Scientist: The target is bacterial small ribosomal subunit protein bS16: MVVIRLARGGAKKRPFFNIVAADSRNRRDGRFIERVGYYNPVASGAEKGLVVNTERLAYWEQNGAQLSPTVARLVKQAAKAAA

The starting antibody Fv is: VH: EVQLVESGGGLVQPGGSLRLSCAASGFTISDFLMNWVRQAPGKGLEWVGEIKSKLRNSTTHYAESVKGRFTISRDDSKNSLYLQMNSLKTEDTAVYYCARVRDPGVIIVGPGAKDDPWGQGTTVTVSS VL: DIVMTQTPLSLSVTPGQPASISCKSSQSLLTILGIDALNWVLQKPGQSPQRLIYEASNRDSGVPDRFSGSGSGTDFTLKISRVEAEDVGVYYCMQTKSPVTFGQGTKLEIK

Modelled complex:
Amino acid sequence: MVVIRLARGGAKKRPFFNIVAADSRNRRDGRFIERVGYYNPVASGAEKGLVVNTERLAYWEQNGAQLSPTVARLVKQAAKAAA
Amino acid sequence: EVQLVESGGGLVQPGGSLRLSCAASGFTISDFLMNWVRQAPGKGLEWVGEIKSKLRNSTTHYAESVKGRFTISRDDSKNSLYLQMNSLKTEDTAVYYCARVRDPGVIIVGPGAKDDPWGQGTTVTVSS
Amino acid sequence: DIVMTQTPLSLSVTPGQPASISCKSSQSLLTILGIDALNWVLQKPGQSPQRLIYEASNRDSGVPDRFSGSGSGTDFTLKISRVEAEDVGVYYCMQTKSPVTFGQGTKLEIK
């Protein structure tokens, strides 16, 4: 089953998450199929807090992928901020 | 805070080549959809081409009038956009602008995410 | 390509009077995010283009509230409630759905 979830990246003291399409059996931070964006919860200055490729997200959803609760919330909040 | 500055315009003969530069400041150029737009003397705005963000695989597209002659590239280390113009025609005489444009296929959230600047332009004159 | 049709192509307005510019697109500009990919851009005499309105109705910072954008889908309008001398220039509607295309422009002049 394909899931859209956060995968931790970045430096040890600076949390950073890739938003990835991955097989649900894979480890959270391991192998994935496609990176569809990123989330930086500690973004400051000119740093972007959230970037999402909505065309690829829609493709995966239309093909039965499940969004993790966190990704679903982030995307909904970002769509509202973009409007 | 976000800014684009074009350079490299000048006078060139038909058939010649010219390379325009666009330096970005206040944002990371590879995160955004970037466009070249031109304006011939006394005319309206005409789209020339685009380069998509890195997340969109930096894909380029061109207006039919320039396809095969113009090439858009980006140098992430210099935070700069380029337009290589070959086989120039008198019809290419224009002020050339770079512009950041919202990519409808990408959500970006953060400071300056909606601040889509235009540069001040650089003039290209193609004349014998 | 999405064709943008602007009307009128020129306006001559007495200061203090309203102005209205229409922009119609050959295809819907509504994105999957539920926003319209339409900007209004002003080019004042001797200047580079500057964005006034993004996403059909949002004013950029520093744009006076006498400017308003409305519409959705294929039909869009820019209104200036009270035209001032500083408003002269050429107004373009600009679709950003892909690839970017512009209306022909509307030249605003003061009587």
């Amino acid at each position: 089953m394909v899931v859209i979830r956060l995968a931790r990246g970045g430096a040890k003291k600076r949390p950073f998450f890739n938003i990835v399409a991955a097989d649900s059996r894979n480890r959270r931070d391991g192998r994935f199929i496609e990176r569809v964006g990123y989330y930086n919860p500690v973004a400051s200055g000119a740093e972007k807090g959230l970037v999402v490729n909505t065309e690829r997200l829609a493709y995966w959803e239309q093909n039965g992928a499940q969004l993790s609760p966190t990704v679903a919330r982030l995307v909904k909040q970002a769509a509202k901020a973009a409007a | 805070e976000v800014q684009l500055v074009e350079s490299g315009g000048g006078l060139v003969q038909p058939g010649g080549s010219l390379r325009l530069s666009c330096a970005a400041s206040g944002f990371t150029i590879s995160d955004f959809l970037m466009n070249w737009v031109r304006q011939a003397p006394g005319k309206g705005l005409e789209w020339v081409g685009e380069i998509k963000s890195k997340l969109r695989n930096s894909t380029t597209h061109y207006a039919e009038s320039v396809k095969g002659r113009f090439t858009i590239s980006r140098d992430d280390s210099k935070n700069s956009l380029y337009l290589q113009m070959n086989s120039l025609k008198t019809e290419d005489t224009a002020v050339y602008y770079c512009a950041r444009v919202r990519d409808p296929g990408v959500i970006i959230v953060g400071p300056g995410a909606k601040d889509d600047p235009w540069g001040q332009g650089t003039t290209v004159t193609v004349s014998s | 390509d999405i064709v943008m049709t602007q009307t009128p192509l020129s306006l001559s307005v007495t200061p203090g009077q309203p102005a209205s510019i229409s922009c119609k697109s050959s295809q819907s500009l509504l994105t999957i995010l539920g926003i319209d990919a339409l900007n209004w851009v002003l080019q004042k005499p001797g200047q580079s283009p500057q964005r006034l309105i993004y996403e059909a109705s949002n004013r950029d910072s520093g744009v006076p509230d006498r400017f308003s954008g409305s519409g959705s889908g294929t039909d869009f309008t820019l209104k200036i409630s009270r035209v001032e001398a500083e408003d002269v220039g050429v107004y373009y509607c600009m679709q950003t759905k892909s690839p970017v295309t512009f209306g022909q422009g509307t030249k605003l002049e003061i009587k």

Where do they meet?

Colleague: VH CDR-H3 pairs its backbone with the target strand at Gly49, Leu50 and Val52, and rests side chains against the helix at Ala78. CDR-H1 and CDR-H2 lie near Lys48, Gly37 and Asn53, while VL reaches Thr54 and the C-terminus. Numbering is sequential along each chain, and residues without VH or VL belong to the target. Every structure here is predicted, and each verdict on binding is computed from those structures, not measured.

Scientist: Take leucine in place of VH Asp31, which grazes Tyr38 and Lys48, and glutamate in place of VH Arg56, which touches Asn53 and salt-bridges Glu55.

Colleague: Predicted affinity is lower, with no reliable pose. Glutamate may repel Glu55, though neither substitution is tested alone.

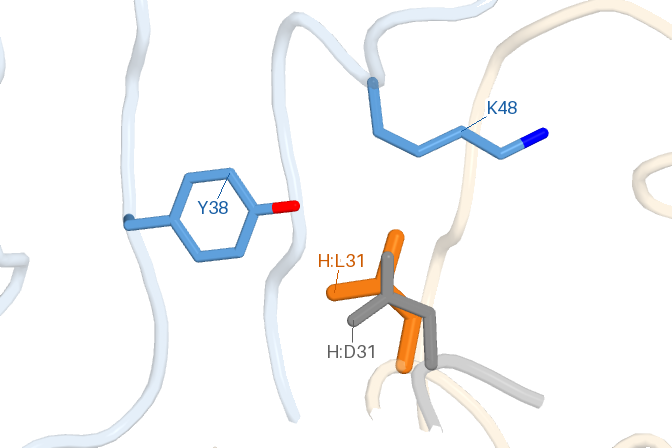
Leucine in place of VH Asp31 near Tyr38 and Lys48, with the old side chain gray, the new orange and target residues blue. In every panel, a dashed line is a polar contact in that particular model; the text follows the consensus of the predictions, so the two can differ.

Scientist: What about leucine in place of VH Ile107 and alanine in place of VH Gly110? The isoleucine pairs backbones with Val52 and touches Thr54 and Ala78; the glycine skims Glu47.

Colleague: This is expected to be a stronger binder and becomes the current lead. Leucine keeps the Val52 and Ala78 contacts, alanine meets Lys48, and VH Asp31 gains a salt bridge to Lys48. These may outweigh a few contacts lost elsewhere.

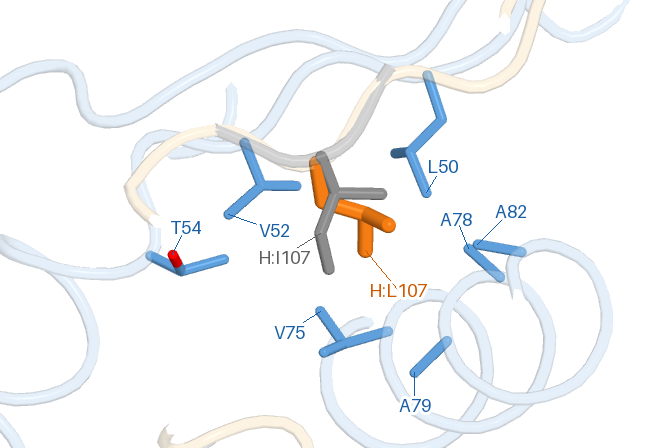
Leucine in place of VH Ile107, near Val52, Thr54 and Ala78.

Scientist: Next comes histidine in place of VH Leu107, with tyrosine in place of VH Val109, which bonds to the strand and nestles against Leu50 and Ala78.

Colleague: By the model, this is far less likely to bind, and no convincing pose emerges. Polar, bulky rings probably fit poorly on the nonpolar surface between strand and helix.

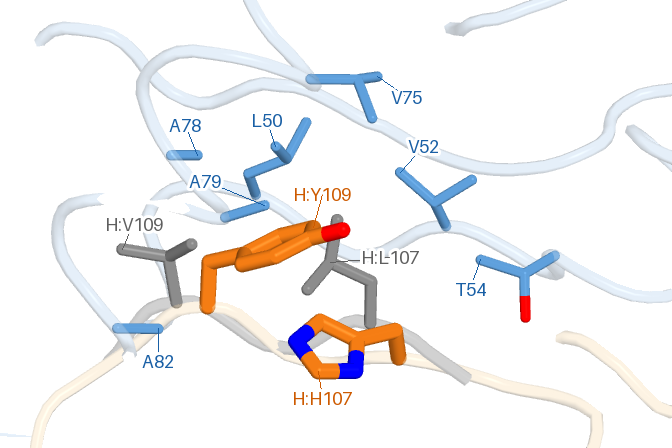
Histidine and tyrosine in place of VH Leu107 and VH Val109, near Leu50, Val52 and Ala78.

Scientist: And serine in place of VH Asp31, now paired with Lys48, plus proline in place of VH Gly105, whose backbone bonds to Thr54?

Colleague: The predicted effect is negative. Serine hydrogen-bonds to Tyr38, while proline keeps the Thr54 bonds and touches Glu55. The lost salt bridge or a constrained backbone could be responsible.

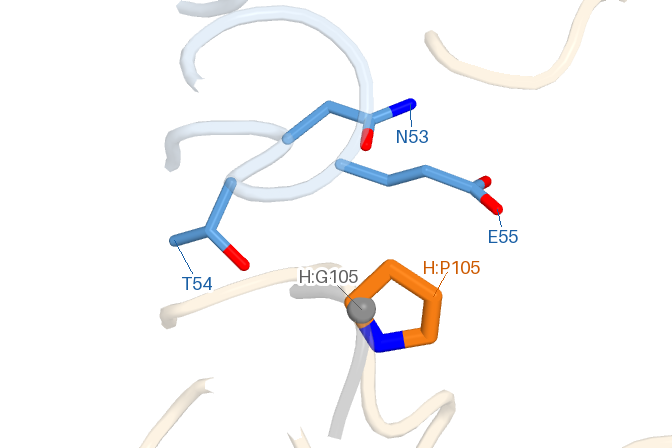
Proline in place of VH Gly105, beside Asn53, Thr54 and Glu55.

Scientist: The next step puts proline in place of VH Ile108, which lies against Lys48 and Val51, and glutamate in place of VL Tyr54, a framework residue without steady target contact.

Colleague: Predicted affinity is much lower, and the pose is uncertain. Proline may distort the stretch of CDR-H3 that pairs with the strand.

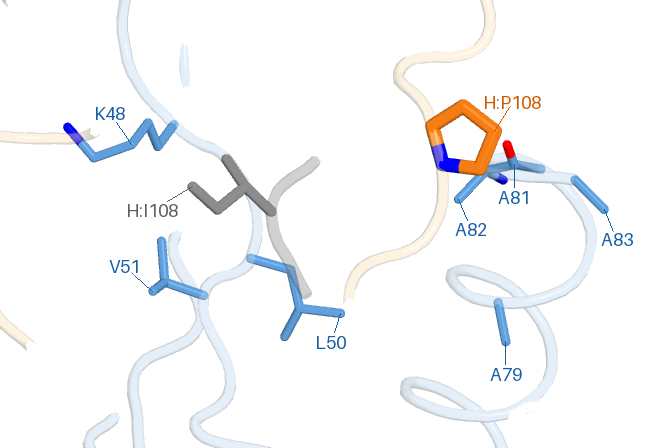
Proline in place of VH Ile108, overlaid on the earlier pose near Lys48 and Val51.

Scientist: How about arginine in place of VH Pro104, which brushes Thr54, and isoleucine back in place of VH Leu107, against Ala78?

Colleague: A much weaker binder is expected, without a dependable pose. The starting design accommodates that isoleucine, so suspicion falls on losing a proline that may shape the loop.

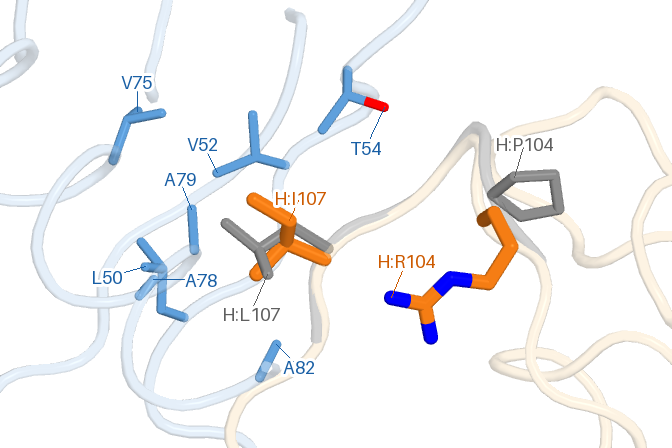
Arginine and isoleucine in place of VH Pro104 and VH Leu107, near Thr54 and Ala78.

Scientist: Consider prolines in place of both VH Leu107, the backbone partner of Val52, and VL Ile32, which touches Thr54.

Colleague: They are predicted to destabilize the complex greatly, leaving no clear pose. Proline lacks an amide hydrogen, which could break the pairing with Val52.

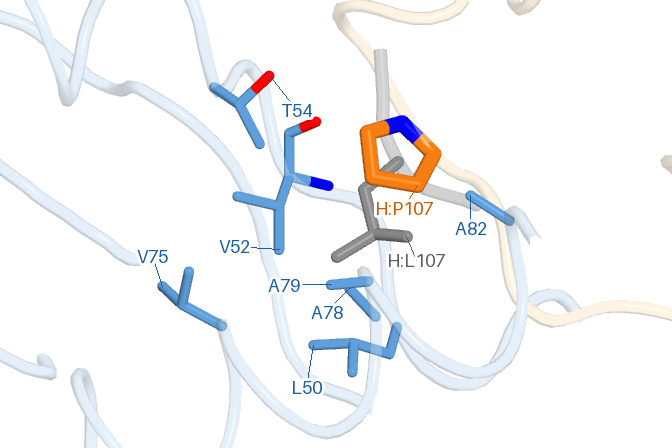
Proline in place of VH Leu107, near Val52 and Ala78.

Scientist: Now phenylalanine in place of VH Lys54, isoleucine in place of VH Val106, and lysine in place of VL Asn58. The old lysine has no steady partner, the valine grazes Val51, Val52 and Thr54, and the asparagine skims Ala83.

Colleague: Predicted affinity is higher, and all three enter the current lead. Phenylalanine lies against Arg35, isoleucine meets Asn53, and the new lysine bonds to the Ala83 backbone. VH Asp31 also gains a hydrogen bond to Tyr38. An aromatic face suits arginine, but any of these contacts might contribute.

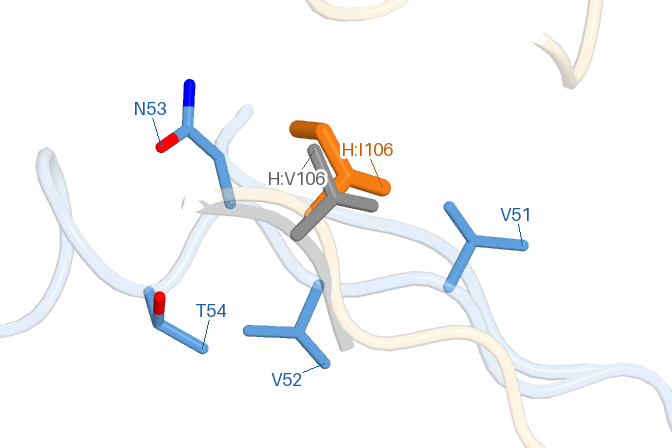
Isoleucine in place of VH Val106, beside Val51 through Thr54.

Scientist: What of glycine in place of VH Ala110, which touches Lys48, and tyrosine in place of VH Ala113, which has no steady contact?

Colleague: The pair is predicted to stabilize the complex and is carried forward. Glycine only brushes Glu47 through Gly49, while tyrosine hydrogen-bonds to the Ala81 backbone. Its reach to the helix end may compensate for VH Lys114 losing its bond to Ala82.

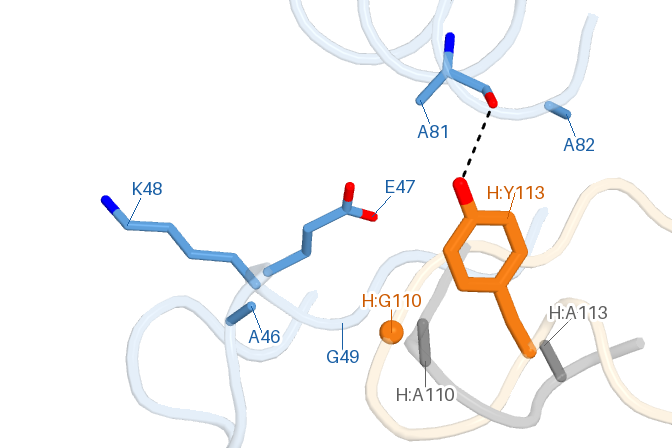
Glycine and tyrosine in place of VH Ala110 and VH Ala113, near Lys48 and Ala81.

Scientist: Then glutamine in place of VH Ile106, asparagine in place of VH Leu107, and methionine in place of VH Tyr113? The isoleucine now covers Val52 and Asn53, the leucine Ala78 and Ala79, and the tyrosine holds Ala81.

Colleague: The predicted effect is strongly negative, with no trustworthy pose. Amides probably suit this nonpolar packing poorly, and methionine lacks tyrosine's hydroxyl.

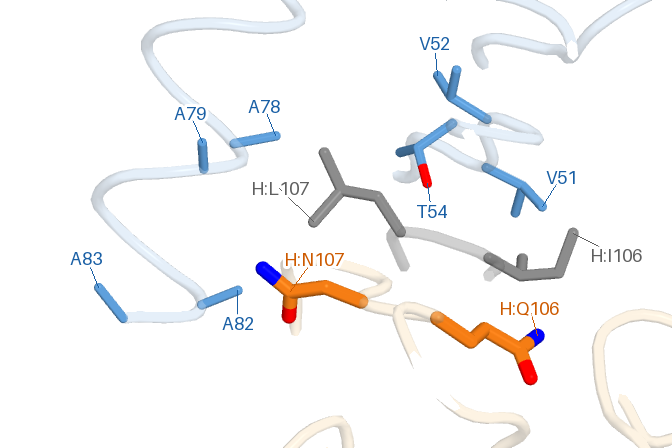
Glutamine and asparagine in place of VH Ile106 and VH Leu107, overlaid on the earlier pose near Val52 and Ala78.

Scientist: Suppose we have lysine in place of VH Phe54, on Arg35; tyrosine in place of VH Ile106, on Val52 and Asn53; and methionine in place of VH Gly110, near Lys48.

Colleague: That is expected to be a weaker binder. The pose shifts: tyrosine spans Val51 through Asn53 and bonds to Thr54, methionine meets Lys48, and lysine finds no partner. The additions apparently fail to offset the shift or the lost Arg35 contact.

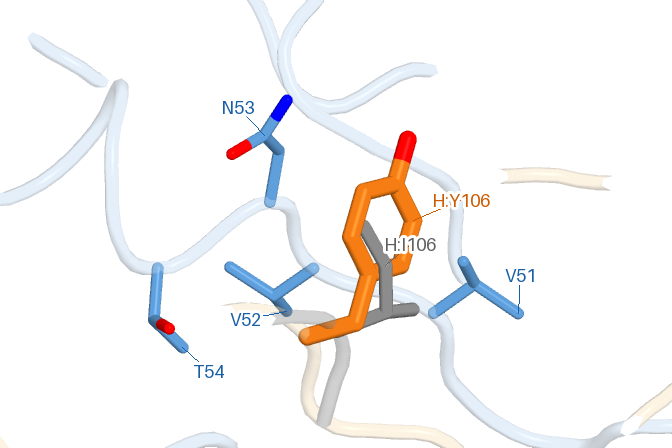
Tyrosine in place of VH Ile106, beside Val51 through Thr54.

Scientist: And asparagine in place of VH Leu107, against Ala78 and Ala79, with serine in place of VH Pro111, which skims Glu47?

Colleague: Binding is far less likely by the model, which cannot settle on a pose. The alanine methyl groups offer asparagine no hydrogen bonds, and serine may loosen the loop.

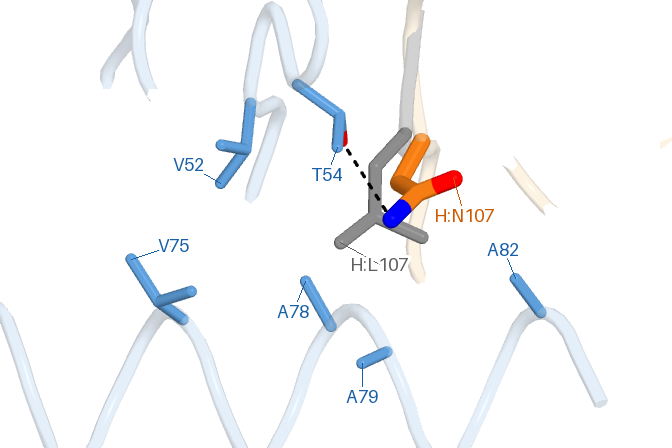
Asparagine in place of VH Leu107, near Val52, Ala78 and Ala79.

Scientist: This step has methionine in place of VH Leu107, on those alanines; valine in place of VH Ile108, on Val51; and methionine in place of VH Lys114, which grazes Ala81.

Colleague: Predicted affinity is far lower. Yet VH Met107 keeps the backbone bond and touches Val52, Thr54 and Ala78, and valine meets Lys48 and Val51. VH Met114 has no steady partner. Lost packing on Ala79, and between VH Leu55 and Asn53, may matter, but the contacts hardly explain so large a drop.

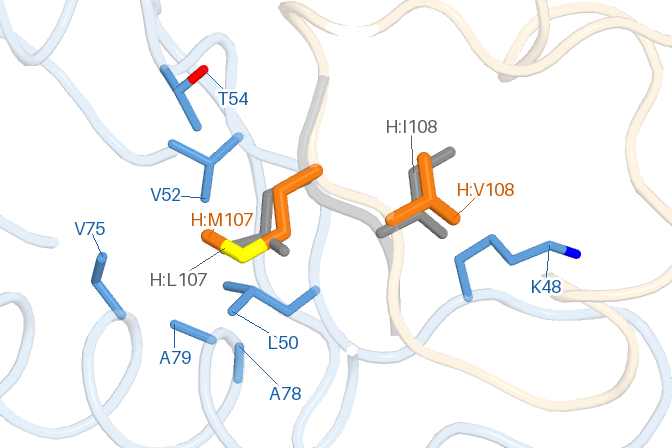
Methionine and valine in place of VH Leu107 and VH Ile108, near Lys48, Val52 and Ala78.

Scientist: What happens with lysine in place of VH Phe54 and alanine in place of VH Tyr113, the partners of Arg35 and Ala81?

Colleague: They are predicted to destabilize the complex severely. Neither new residue holds the target, although VH Lys114 regains its Ala82 bond. This suggests that at least one aromatic residue matters considerably.

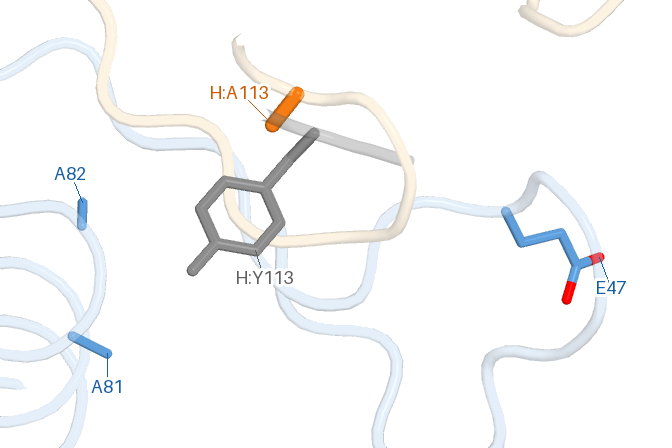
Alanine in place of VH Tyr113, near Glu47, Ala81 and Ala82.

Scientist: Next is alanine in place of VH Val109, against Leu50 and Ala78, with arginine in place of VH Pro111, near Glu47.

Colleague: This is expected to be a much weaker binder. Alanine keeps the same partners, arginine just reaches Ala46, and VH Tyr113 loses its Ala81 bond. Thinner packing or an altered loop shape could be the cause.

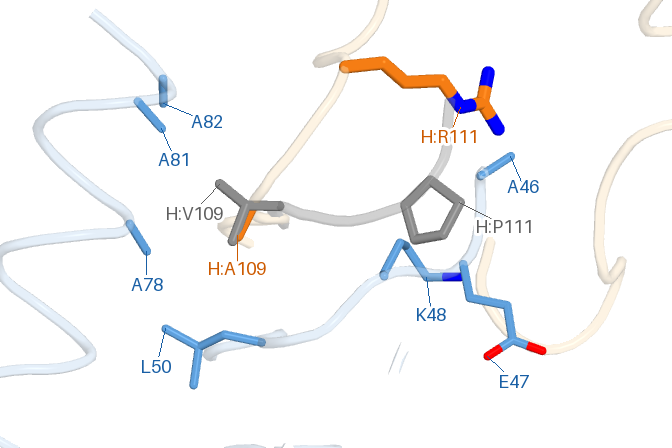
Alanine and arginine in place of VH Val109 and VH Pro111, near Ala46, Leu50 and Ala78.

Scientist: How about isoleucine in place of VH Asp31, bonded to Tyr38, and tryptophan in place of VH Leu55, which contacts Val36, Gly37 and Val51 through Asn53?

Colleague: The predicted effect is sharply negative, and no reliable pose remains. Tryptophan may be too large for that snug site, and isoleucine's side chain cannot hydrogen-bond.

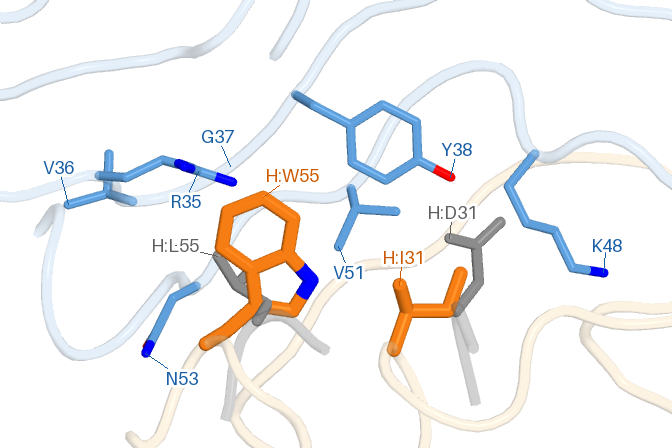
Isoleucine and tryptophan in place of VH Asp31 and VH Leu55, near Gly37, Tyr38 and Val51.

Scientist: And aspartate in place of VH Ser30, which brushes Tyr38, with leucine in place of VH Ile106, on Val52 and Asn53?

Colleague: Predicted affinity is much lower. Aspartate makes no steady contact, leucine trades Val52 for Val51, and VH Asp31 leaves Tyr38 for Lys48. Either the added charge or the different branching may disturb the fit.

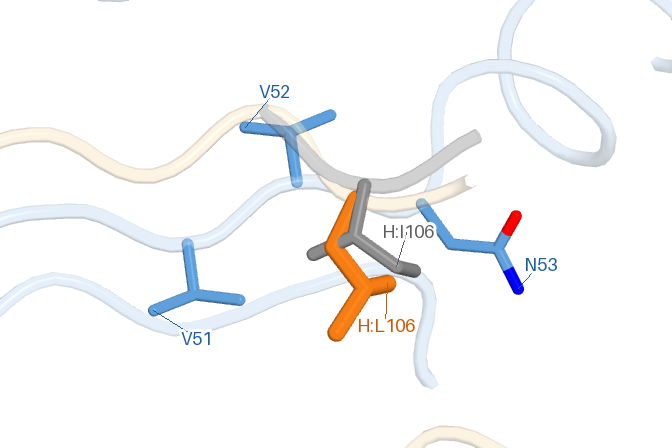
Leucine in place of VH Ile106, beside Val51, Val52 and Asn53.

Scientist: Take tyrosine in place of VH Ile106, isoleucine in place of VH Leu107, and threonine in place of VH Pro111. The old residues touch the strand, the helix alanines and, faintly, Glu47.

Colleague: By the model, this is much less likely to bind, and its pose is unresolved. Reshaping two adjacent packing residues while removing a proline may be more than the loop accommodates.

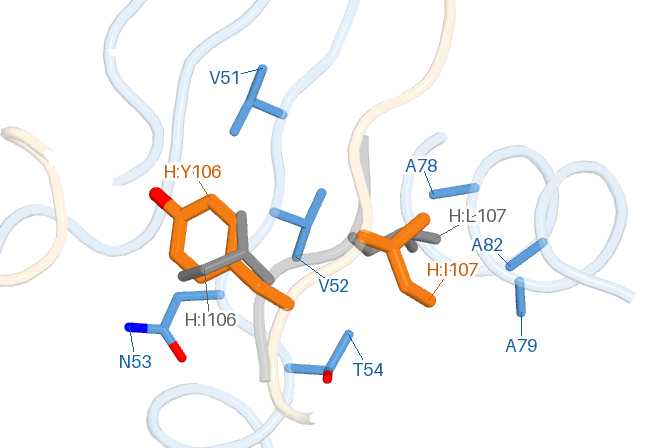
Tyrosine and isoleucine in place of VH Ile106 and VH Leu107, near Val52, Asn53 and Ala78.

Scientist: Which design comes out best?

Colleague: The current lead, with VH Phe54, VH Ile106, VH Leu107, VH Tyr113 and VL Lys58, has far higher predicted affinity than the start: VH: EVQLVESGGGLVQPGGSLRLSCAASGFTISDFLMNWVRQAPGKGLEWVGEIKSFLRNSTTHYAESVKGRFTISRDDSKNSLYLQMNSLKTEDTAVYYCARVRDPGILIVGPGYKDDPWGQGTTVTVSS VL: DIVMTQTPLSLSVTPGQPASISCKSSQSLLTILGIDALNWVLQKPGQSPQRLIYEASKRDSGVPDRFSGSGSGTDFTLKISRVEAEDVGVYYCMQTKSPVTFGQGTKLEIK

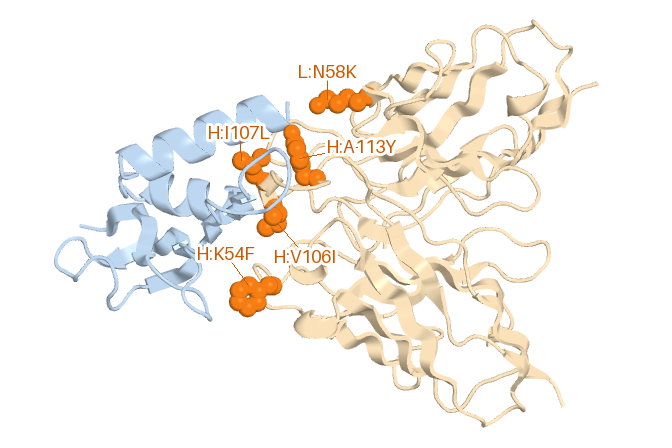
The final complex, with the target pale blue, the binder pale orange and side chains that differ from the start as orange spheres.

Scientist: So what does this target want from a binder?

Colleague: The predictions favor a CDR-H3 whose backbone bonds to Thr54, Val52 and Leu50 through VH Gly105, VH Leu107 and VH Val109. Its side chains should be aliphatic and closely fitted: VH Ile106 and VH Ile108 on the strand, VH Leu107 and VH Val109 against the helix. Around that core, they favor VH Leu55 across the strands, VH Asp31 at Tyr38, VH Arg56 opposite Glu55, and the aromatics VH Phe54 and VH Tyr113 at Arg35 and Ala81.

Because the substitutions come in groups, individual preferences remain inferences. Still, the predictions argue against polar residues or proline within that aliphatic stretch, large rings in its snug positions or at VH 55, and removal of the flanking VH Pro104 and VH Pro111.